# Interface mutations in a nanobody designed against biotin–[acetyl-CoA-carboxylase] ligase

The target was biotin–[acetyl-CoA-carboxylase] ligase from Actinomycetota.

Target sequence: MEKRMPADLLDASAISHALPGSYWRVSTISEATSTQELLRTSNPSHGDVLATEFQSAGRGRLDRSFEAERSTALLFSLFIKPRITQERWSFIPLLAGLSVVQVLNSLCESNKFFTKWPNDILINEKKISGMISEVCGDGIIVGIGINTTMSRAQLPVSSATSVLIELGIVLNRNELLAEILRQFSQNLADWESGRDFLAEYTSLSSTINREVKAIAPDGVEAIGTALGVDESGALLLSDQQIIRVGDLLHLR

Starting nanobody, numbered sequentially along the chain: QVQLQESGGGLVQAGGSLRLSCAASGSTSSIYRMGWYRQAPGKEREFVAAILVFDFTMWRDSVKGRFTISRDNAKNTVYLQMNSLKPEDTAVYYCAALTRRGVRYTKYWGQGTQVTVSS

Modelled complex:
Amino acid sequence: MEKRMPADLLDASAISHALPGSYWRVSTISEATSTQELLRTSNPSHGDVLATEFQSAGRGRLDRSFEAERSTALLFSLFIKPRITQERWSFIPLLAGLSVVQVLNSLCESNKFFTKWPNDILINEKKISGMISEVCGDGIIVGIGINTTMSRAQLPVSSATSVLIELGIVLNRNELLAEILRQFSQNLADWESGRDFLAEYTSLSSTINREVKAIAPDGVEAIGTALGVDESGALLLSDQQIIRVGDLLHLR
Amino acid sequence: QVQLQESGGGLVQAGGSLRLSCAASGSTSSIYRMGWYRQAPGKEREFVAAILVFDFTMWRDSVKGRFTISRDNAKNTVYLQMNSLKPEDTAVYYCAALTRRGVRYTKYWGQGTQVTVSS
């Protein structure tokens, strides 16, 4: 029985050929401690992207880890130098999440992918992607992990899922990365030129209009209805509460 | 702007093989994905497999290992080789081409070809 192997292997040349005329410079490596750490320490230039088949020390938000079996997730970090003042950069993770949702819905021909504030992507109320960001020199590094072909036994928690589990589709990770880079660079340019993404973000959010609990890193909790996000990417809750960082629990 | 012509359907016994072809004509330079969908009676049309301009492929998991998708770029033709066919593969198979211009996304469909797998 001939089988298309658990997945494609990442191929930087193929990804780059799928992005003609773009500023993205994609590198791939078979194994990394963390693409985020390696890219941060490499003195990156605008458009540098590092993807890997496996991370031995994958990073999540708030000192958590991100774990994935070899080649079952798309794991990458990118560096950009936004052409907008740095105090607006806190919206960039939301813009990146929006871009990933747009691509996943398009490639999978689905309307079931949504963002979860601040940095997660869900399908059927389960996490399929996480991301982190950090300022690096005069730019920002965004690290993204997307669960493509993990089986249920390979997932770290029962609240996580994969494209394969939810939709029965084996996505090509090279295409997925190329399409995400294309979509994100377009959204970034539009955002830098003044386009308002708040309504579009809200329309693809699983968080807005829900009762939520926000838990700050110091453990302080806030409960309310999520009303929207502002231009900085802060979550606006009922009772005039503004949440800039923390974990979010959907209560209903 | 894009026309798709399928061929290769038919009746086959379980365990057998068929090869479907889909030739694209018209404004083919904007095609970035060609692929196959199928629709069994009373069911929704479902994705089967696709191939992109740089030979990236996507699959429905239930056909992985049994179906192979390939392309002849000179002829703008995509092939679906279907091996180890099962009665549940019985459906009308449709070719689709997806074009992209900027952010606009357009899908074109063929007329379909019947595949029937007898037990």
């Amino acid at each position: 029985m001939e089988k298309r192997m658990p997945a494609d292997l990442l191929d930087a040349s193929a990804i780059s050929h799928a992005l003609p005329g773009s500023y993205w410079r994609v590198s791939t490596i078979s194994e990394a401690t963390s693409t985020q750490e390696l890219l941060r320490t490499s003195n990156p230039s605008h458009g540098d992207v590092l993807a890997t088949e496996f991370q031995s020390a994958g990073r999540g938000r708030l000192d958590r880890s991100f774990e994935a079996e070899r080649s079952t997730a798309l794991l990458f970090s990118l560096f950009i130098k936004p052409r907008i003042t740095q105090e607006r950069w806190s919206f960039i993770p939301l813009l990146a999440g929006l871009s990933v949702v747009q691509v996943l819905n398009s490639l999978c021909e689905s309307n079931k992918f949504f963002t979860k504030w601040p940095n997660d992507i869900l399908i059927n109320e389960k996490k399929i992607s996480g991301m982190i960001s950090e300022v690096c020199g005069d730019g920002i590094i965004v690290g993204i992990g997307i669960n493509t072909t993990m089986s249920r036994a390979q997932l770290p928690v029962s609240s996580a899922t994969s494209v394969l589990i939810e939709l029965g589709i084996v996505l090509n990770r090279n295409e997925l990365l190329a399409e995400i880079l294309r979509q994100f660079s377009q959204n970034l340019a539009d955002w830098e030129s003044g386009r308002d993404f708040l309504a579009e973000y809200t329309s693809l959010s699983s968080t807005i209009n829900r009762e939520v609990k926000a838990i700050a890193p110091d453990g302080v909790e806030a409960i309310g209805t999520a009303l929207g996000v502002d231009e900085s990417g802060a979550l606006l809750l009922s009772d005039q509460q503004i949440i800039r960082v923390g974990d979010l629990l959907h209560l209903r | 702007q894009v026309q798709l012509q399928e061929s290769g359907g038919g009746l086959v016994q379980a365990g057998g093989s068929l090869r479907l072809s889909c030739a694209a004509s018209g404004s083919t330079s904007s095609i970035y994905r060609m692929g196959w969908y199928r629709q069994a009676p009373g069911k929704e049309r479902e994705f089967v497999a696709a191939i992109l301009v740089f030979d990236f492929t996507m699959w429905r998991d239930s056909v992985k290992g049994r179906f192979t998708i390939s392309r002849d770029n000179a002829k703008n033709t995509v092939y679906l080789q279907m091996n180890s066919l099962k009665p549940e593969d019985t459906a009308v198979y449709y070719c689709a081409a997806l074009t992209r211009r900027g952010v606009r996304y357009t899908k074109y469909w063929g007329q379909g070809t019947q595949v029937t797998v007898s037990s």

All structures and effects on binding described here were computational predictions, and none was measured.

## CDR1 and CDR2 against the target helices

With F54Y, the binder was predicted to bind the target more tightly than the starting design. In CDR2, Phe54 had rested against the target's helical residues His17 and Ala18, and Tyr54 did the same. Tyrosine keeps the aromatic ring and adds a hydroxyl, which may suit a partly exposed site, but the unchanged contacts did not explain the gain. This mutant became the baseline.

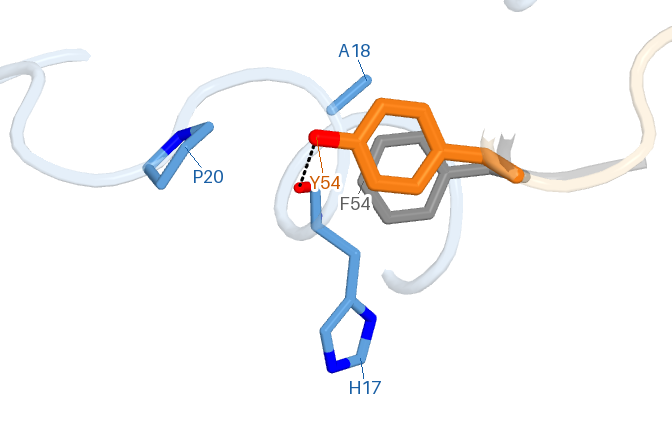
F54Y, with the old side chain in gray, the new one in orange, and target residues His17, Ala18 and Pro20 in blue. Each close-up shows one of several predicted models, with close polar atoms joined by dashes; the discussion ignores those that don't recur across predictions.

The next mutant carried Y32K + R33L, and its predicted affinity was far below the baseline's. In CDR1, Tyr32 had hydrogen-bonded to target Glu175 and Glu179, while Arg33 had formed a salt bridge with target Glu109 and a hydrogen bond to the backbone of target Leu107. The mutant could not be placed reliably on the target and was dropped. Leucine can make neither of the arginine's polar bonds, although this pair alone could not apportion the loss.

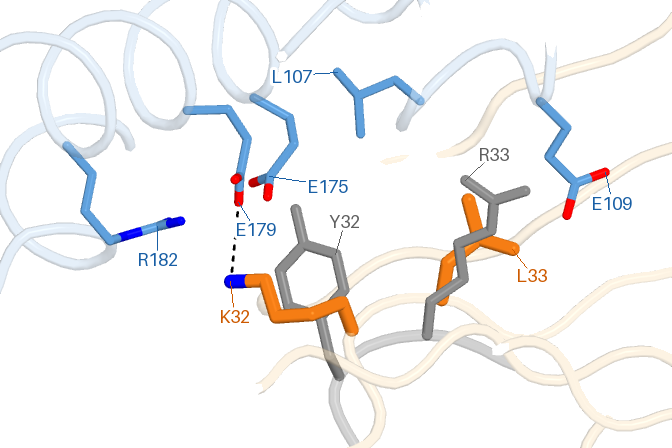
Y32K + R33L near target Leu107, Glu109, Glu175, Glu179 and Arg182.

Modelled binding dropped sharply with L52Y + F56I. Binder Leu52 had lain against target Glu175, and binder Phe56 had covered a patch formed by target Ala14, Ala18, Asn172, Asn174 and Glu175. No dependable bound arrangement emerged for the mutant. Crowding at position 52 and loss of the broad ring at 56 were both plausible causes, and the baseline was kept.

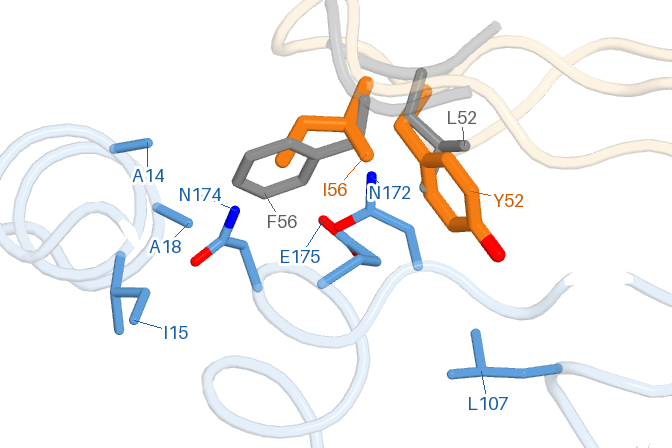
L52Y + F56I near target Ala14, Ala18, Asn172, Asn174 and Glu175.

L52K + T57R moved computed binding down from the baseline. Binder Lys52 still lay against target Glu175 and added a salt bridge to it. However, binder Thr57 had touched target Met5, whereas Arg57 only grazed target Asn172, and binder Arg19 and Ser70 lost their contacts with target Glu2. These losses may have outweighed the new charge pair. Neither mutation was retained.

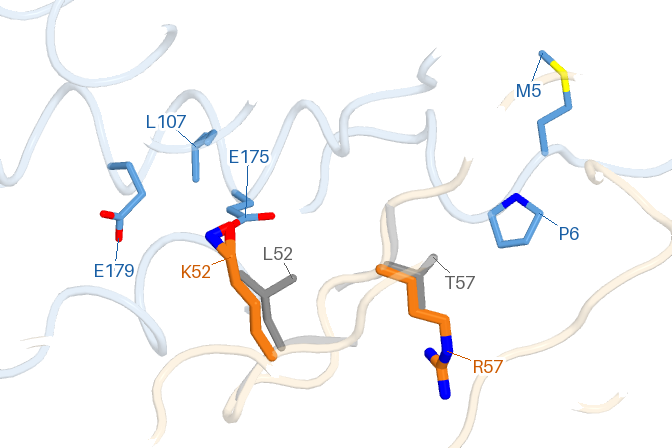
L52K + T57R near target Met5, Pro6, Leu107, Glu175 and Glu179.

## The base of CDR3

With L98I + T99L, the binder appeared in the prediction to hold the target more tightly. Neither original residue had made a persistent target contact. Afterwards, Ile98 merely brushed target Glu109, and Leu99 remained without a partner. An effect on the shape of CDR3 was conceivable, but the contacts showed neither a cause nor which mutation mattered. Both joined F54Y in the baseline.

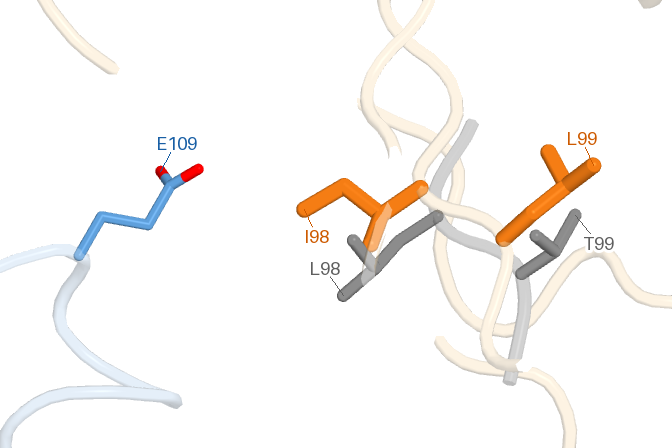
L98I + T99L near target Glu109.

## The binder loops around the target's glutamates

For Y32R + F56R, predicted affinity was greatly lowered. Binder Tyr32 had hydrogen-bonded to target Glu175, which also formed part of the patch under binder Phe56. Two arginines might seem suited to this acidic neighbourhood, yet the mutant had no well-defined position on the target and was set aside. Flexible, charged side chains were presumably a poor substitute for one or both rings.

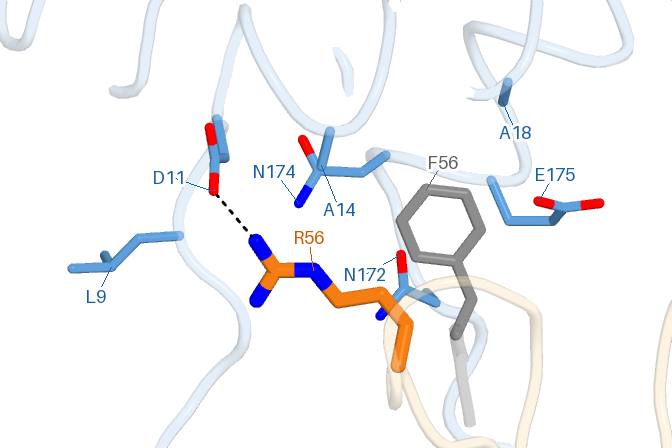
The F56R mutation near target Asp11, Ala14, Ala18, Asn172, Asn174 and Glu175.

Given R33L alone, modelled binding fell steeply. Binder Arg33 had linked the target's Glu109 side chain and Leu107 backbone, and with leucine in its place the complex became uncertain. This mutation was therefore sufficient for a large predicted loss, probably because a short, nonpolar side chain offers neither a charge nor hydrogen-bond donors. Arg33 stayed.

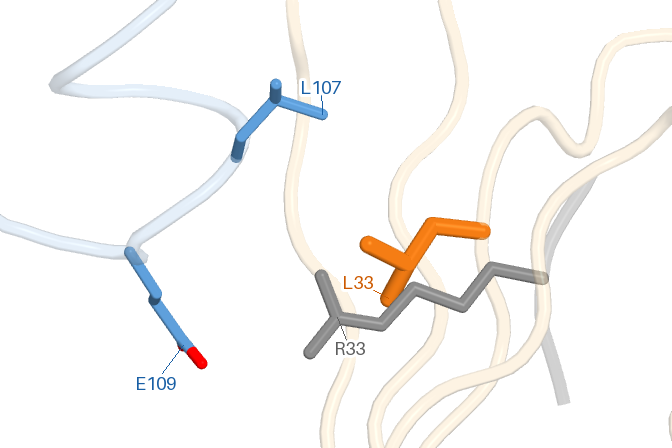
R33L near target Leu107 and Glu109.

Y32T + F56S left computed binding far below the baseline. Binder Tyr32 had reached target Glu175, and binder Phe56 had spanned the surface from target Ala14 to Glu175, but the mutant's contacts could not be assigned with confidence. Threonine and serine can form hydrogen bonds, yet they probably lacked the reach and surface of the rings they replaced. The pair was discarded.

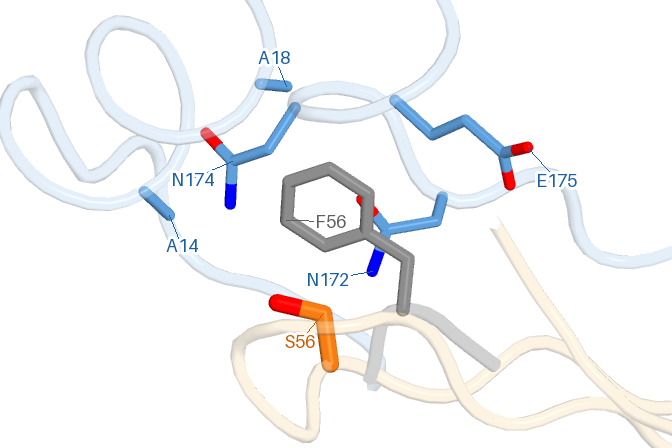
The F56S mutation near target Ala14, Ala18, Asn172, Asn174 and Glu175.

With R33L + Y54S, the binder was expected to bind much less tightly. The mutations removed the arginine that engaged target Leu107 and Glu109, along with the ring that lay on target Ala18, and no reliable binding geometry was found. Because R33L had produced a large loss by itself, this result said little about serine at binder position 54. The baseline stood.

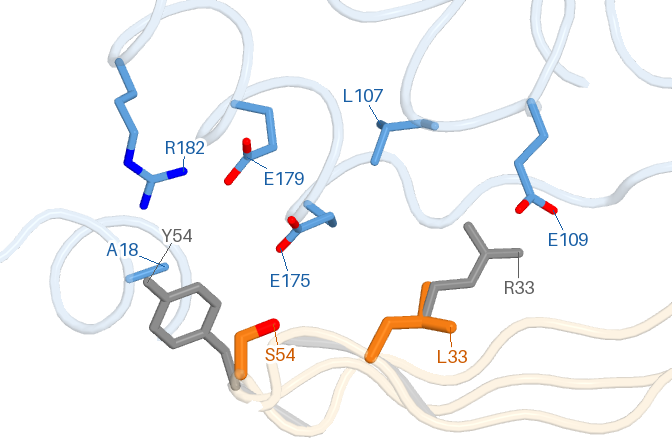
R33L + Y54S, superimposed on the earlier design's pose, near target Ala18, Leu107 and Glu109.

In the case of R100K, predicted affinity was lowered. Like the arginine before it, binder Lys100 formed a salt bridge with target Glu179 while lying close to the positive charge of target Arg182. The contacts thus did not account for the difference, although arginine's flat, more diffusely charged tip may fit better between these neighbours. Arg100 was kept.

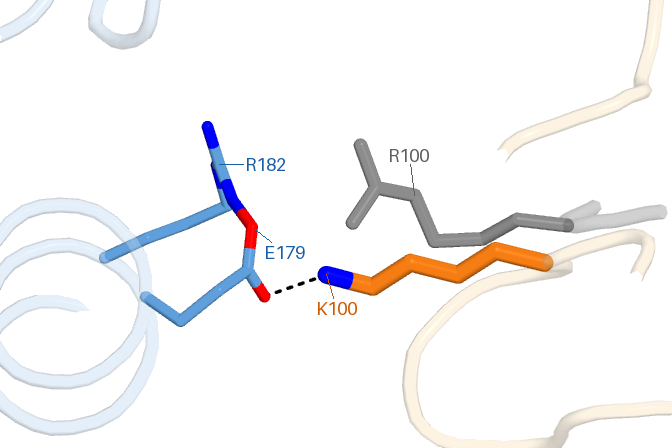
R100K near target Glu179 and Arg182.

Modelled binding rose markedly with L52N. Binder Leu52 had offered only a nonpolar surface to target Glu175, whereas Asn52 formed a hydrogen bond with it. Lys64 in the binder framework also came into contact with target Val170. A compact amide probably suited the site because it could satisfy the carboxylate without the length of lysine or the bulk of tyrosine, though those had been tested only alongside other mutations. L52N entered the baseline.

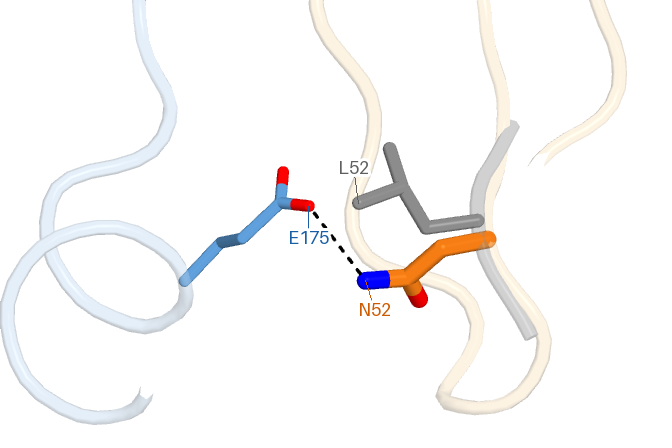
L52N near target Glu175.

## CDR3 and target Arg182

G102K left computed binding level with the baseline. Binder Gly102 had hydrogen-bonded to target Arg182 through its backbone, and Lys102 preserved that bond. A main-chain interaction need not depend on the side chain, which may explain why the added length and charge were tolerated. The mutation was not carried forward.

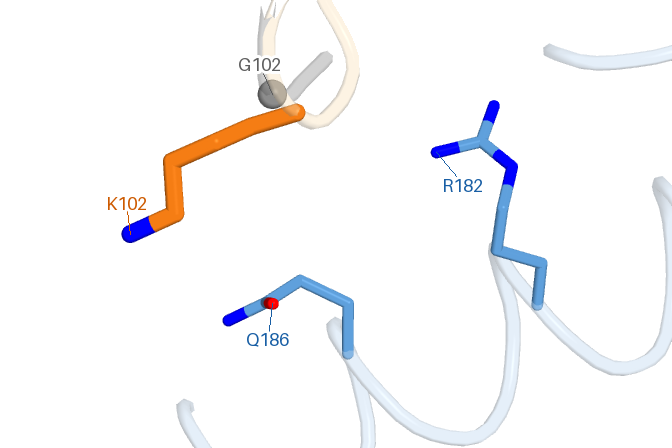
G102K near target Arg182 and Gln186.

With Y105F, the binder was predicted to bind about as tightly as before. Binder Tyr105 had hydrogen-bonded to target Glu179 and Arg182, while Phe105, lacking the hydroxyl, made no consistent target contact. Those bonds apparently contributed little overall, perhaps because water could replace them. The baseline retained tyrosine.

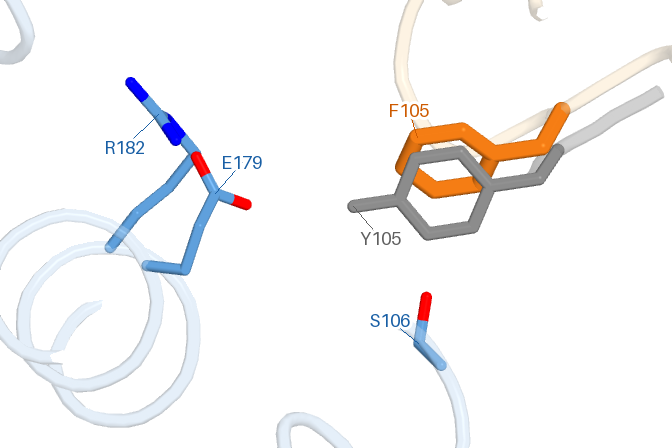
Y105F near target Ser106, Glu179 and Arg182.

For L99R, predicted affinity was neither appreciably raised nor lowered. Neither leucine nor arginine at binder position 99 maintained contact with the target. Tolerance of such different side chains suggested a position outside the binding surface, and Leu99 remained.

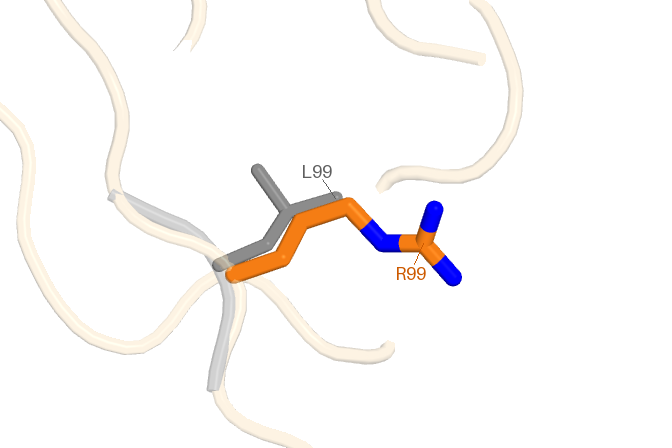
L99R, with no target residue close enough to be drawn.

## The CDR2 aromatic residues

Given Y54A + F56T, modelled binding dropped substantially. Binder Ala54 no longer reached target His17 or Ala18, and binder Thr56 kept target Asn172 and Glu175 but lost Ala14, Ala18 and Asn174. Elsewhere, binder Trp59 gained side-chain packing with target Val170 as binder Lys64 lost it, and binder Val103 met target Gln183 and Gln186. These additions apparently could not offset the withdrawal of both positions from the target helix bearing Ala18. The mutant was rejected.

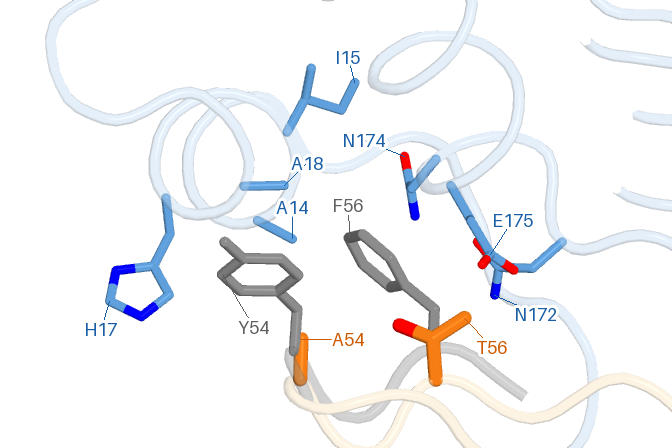
Y54A + F56T near target Ala14, His17, Ala18, Asn172, Asn174 and Glu175.

F56I by itself brought computed binding far below the baseline. Like threonine, binder Ile56 touched target Asn172 and Glu175 but not Ala14, Ala18 or Asn174. Binder Lys64 again left target Val170, while new packing appeared between binder Arg33 and target Leu107, and between binder Val103 and target Gln183 and Gln186. Since isoleucine is also hydrophobic, the result suggested that the patch needed the length and flat face of the phenyl ring. Phe56 was retained.

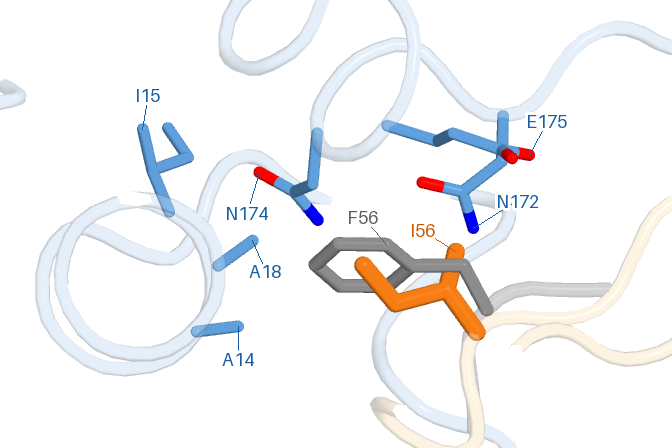
F56I near target Ala14, Ile15, Ala18, Asn172, Asn174 and Glu175.

## The middle of CDR3

With G102L, the binder was expected to hold the target about as tightly as the baseline did. The backbone hydrogen bond from binder position 102 to target Arg182 gave way to a glancing contact, and binder Met58 gained packing against target Ile169. Either the bond was worth little or the new packing compensated for it. The mutation was not adopted.

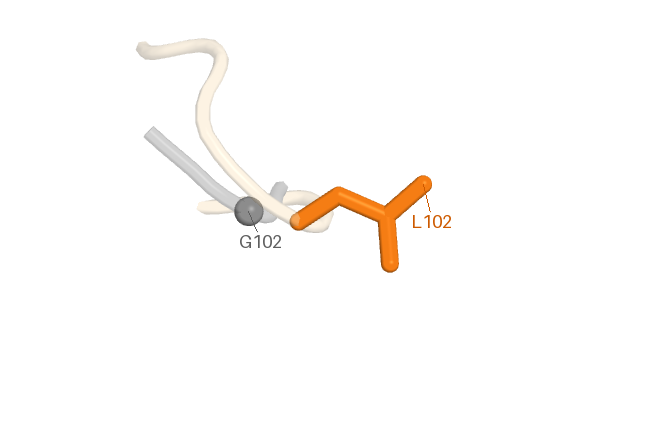
G102L, shown without target residues because none lay near enough.

## The interface as a whole

The best design carried L52N + F54Y + L98I + T99L. It was predicted to bind far better than the starting nanobody, and its interface was modelled with confidence.

Final sequence: QVQLQESGGGLVQAGGSLRLSCAASGSTSSIYRMGWYRQAPGKEREFVAAINVYDFTMWRDSVKGRFTISRDNAKNTVYLQMNSLKPEDTAVYYCAAILRRGVRYTKYWGQGTQVTVSS

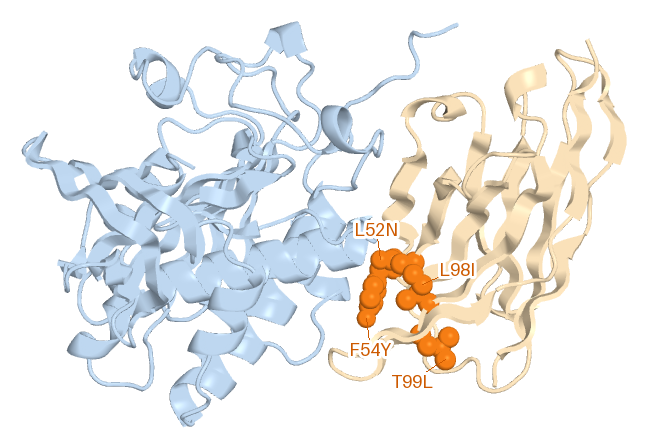
The whole final complex, with the target in pale blue, the binder in pale orange, and side chains that differ from the start as orange spheres.

The predictions favored a binder that combined aromatic packing with polar partners for the target's glutamates. Single mutations gave the clearest support to binder Phe56 across the patch around target Ala14, Ala18 and Asn174, binder Arg33 beside target Glu109, and the compact hydrogen-bond donor Asn52 facing target Glu175. Tyrosine was preferred to phenylalanine at binder position 54, against target His17 and Ala18, as was arginine to lysine at binder position 100, against target Glu179. Binder Ile98 and Leu99 were favored as a pair, for no evident structural reason.

Other contacts were less well tested. Binder Tyr32 hydrogen-bonded to target Glu175 and Glu179 but was never mutated alone. Binder Tyr37 and Lys107 engaged target Glu109, and binder Met58, Trp59, Asp61 and Lys64 lined the target loop from Gly168 to Leu171, partly through backbone hydrogen bonds, but none of these was varied. Binder positions 99, 102 and 105 tolerated the single mutations tried there.

Above all, the predictions favored keeping a full ring at binder position 56, a long cationic side chain at 33 and a short amide at 52, and avoiding smaller or aliphatic replacements at 56 and leucine at either 33 or 52.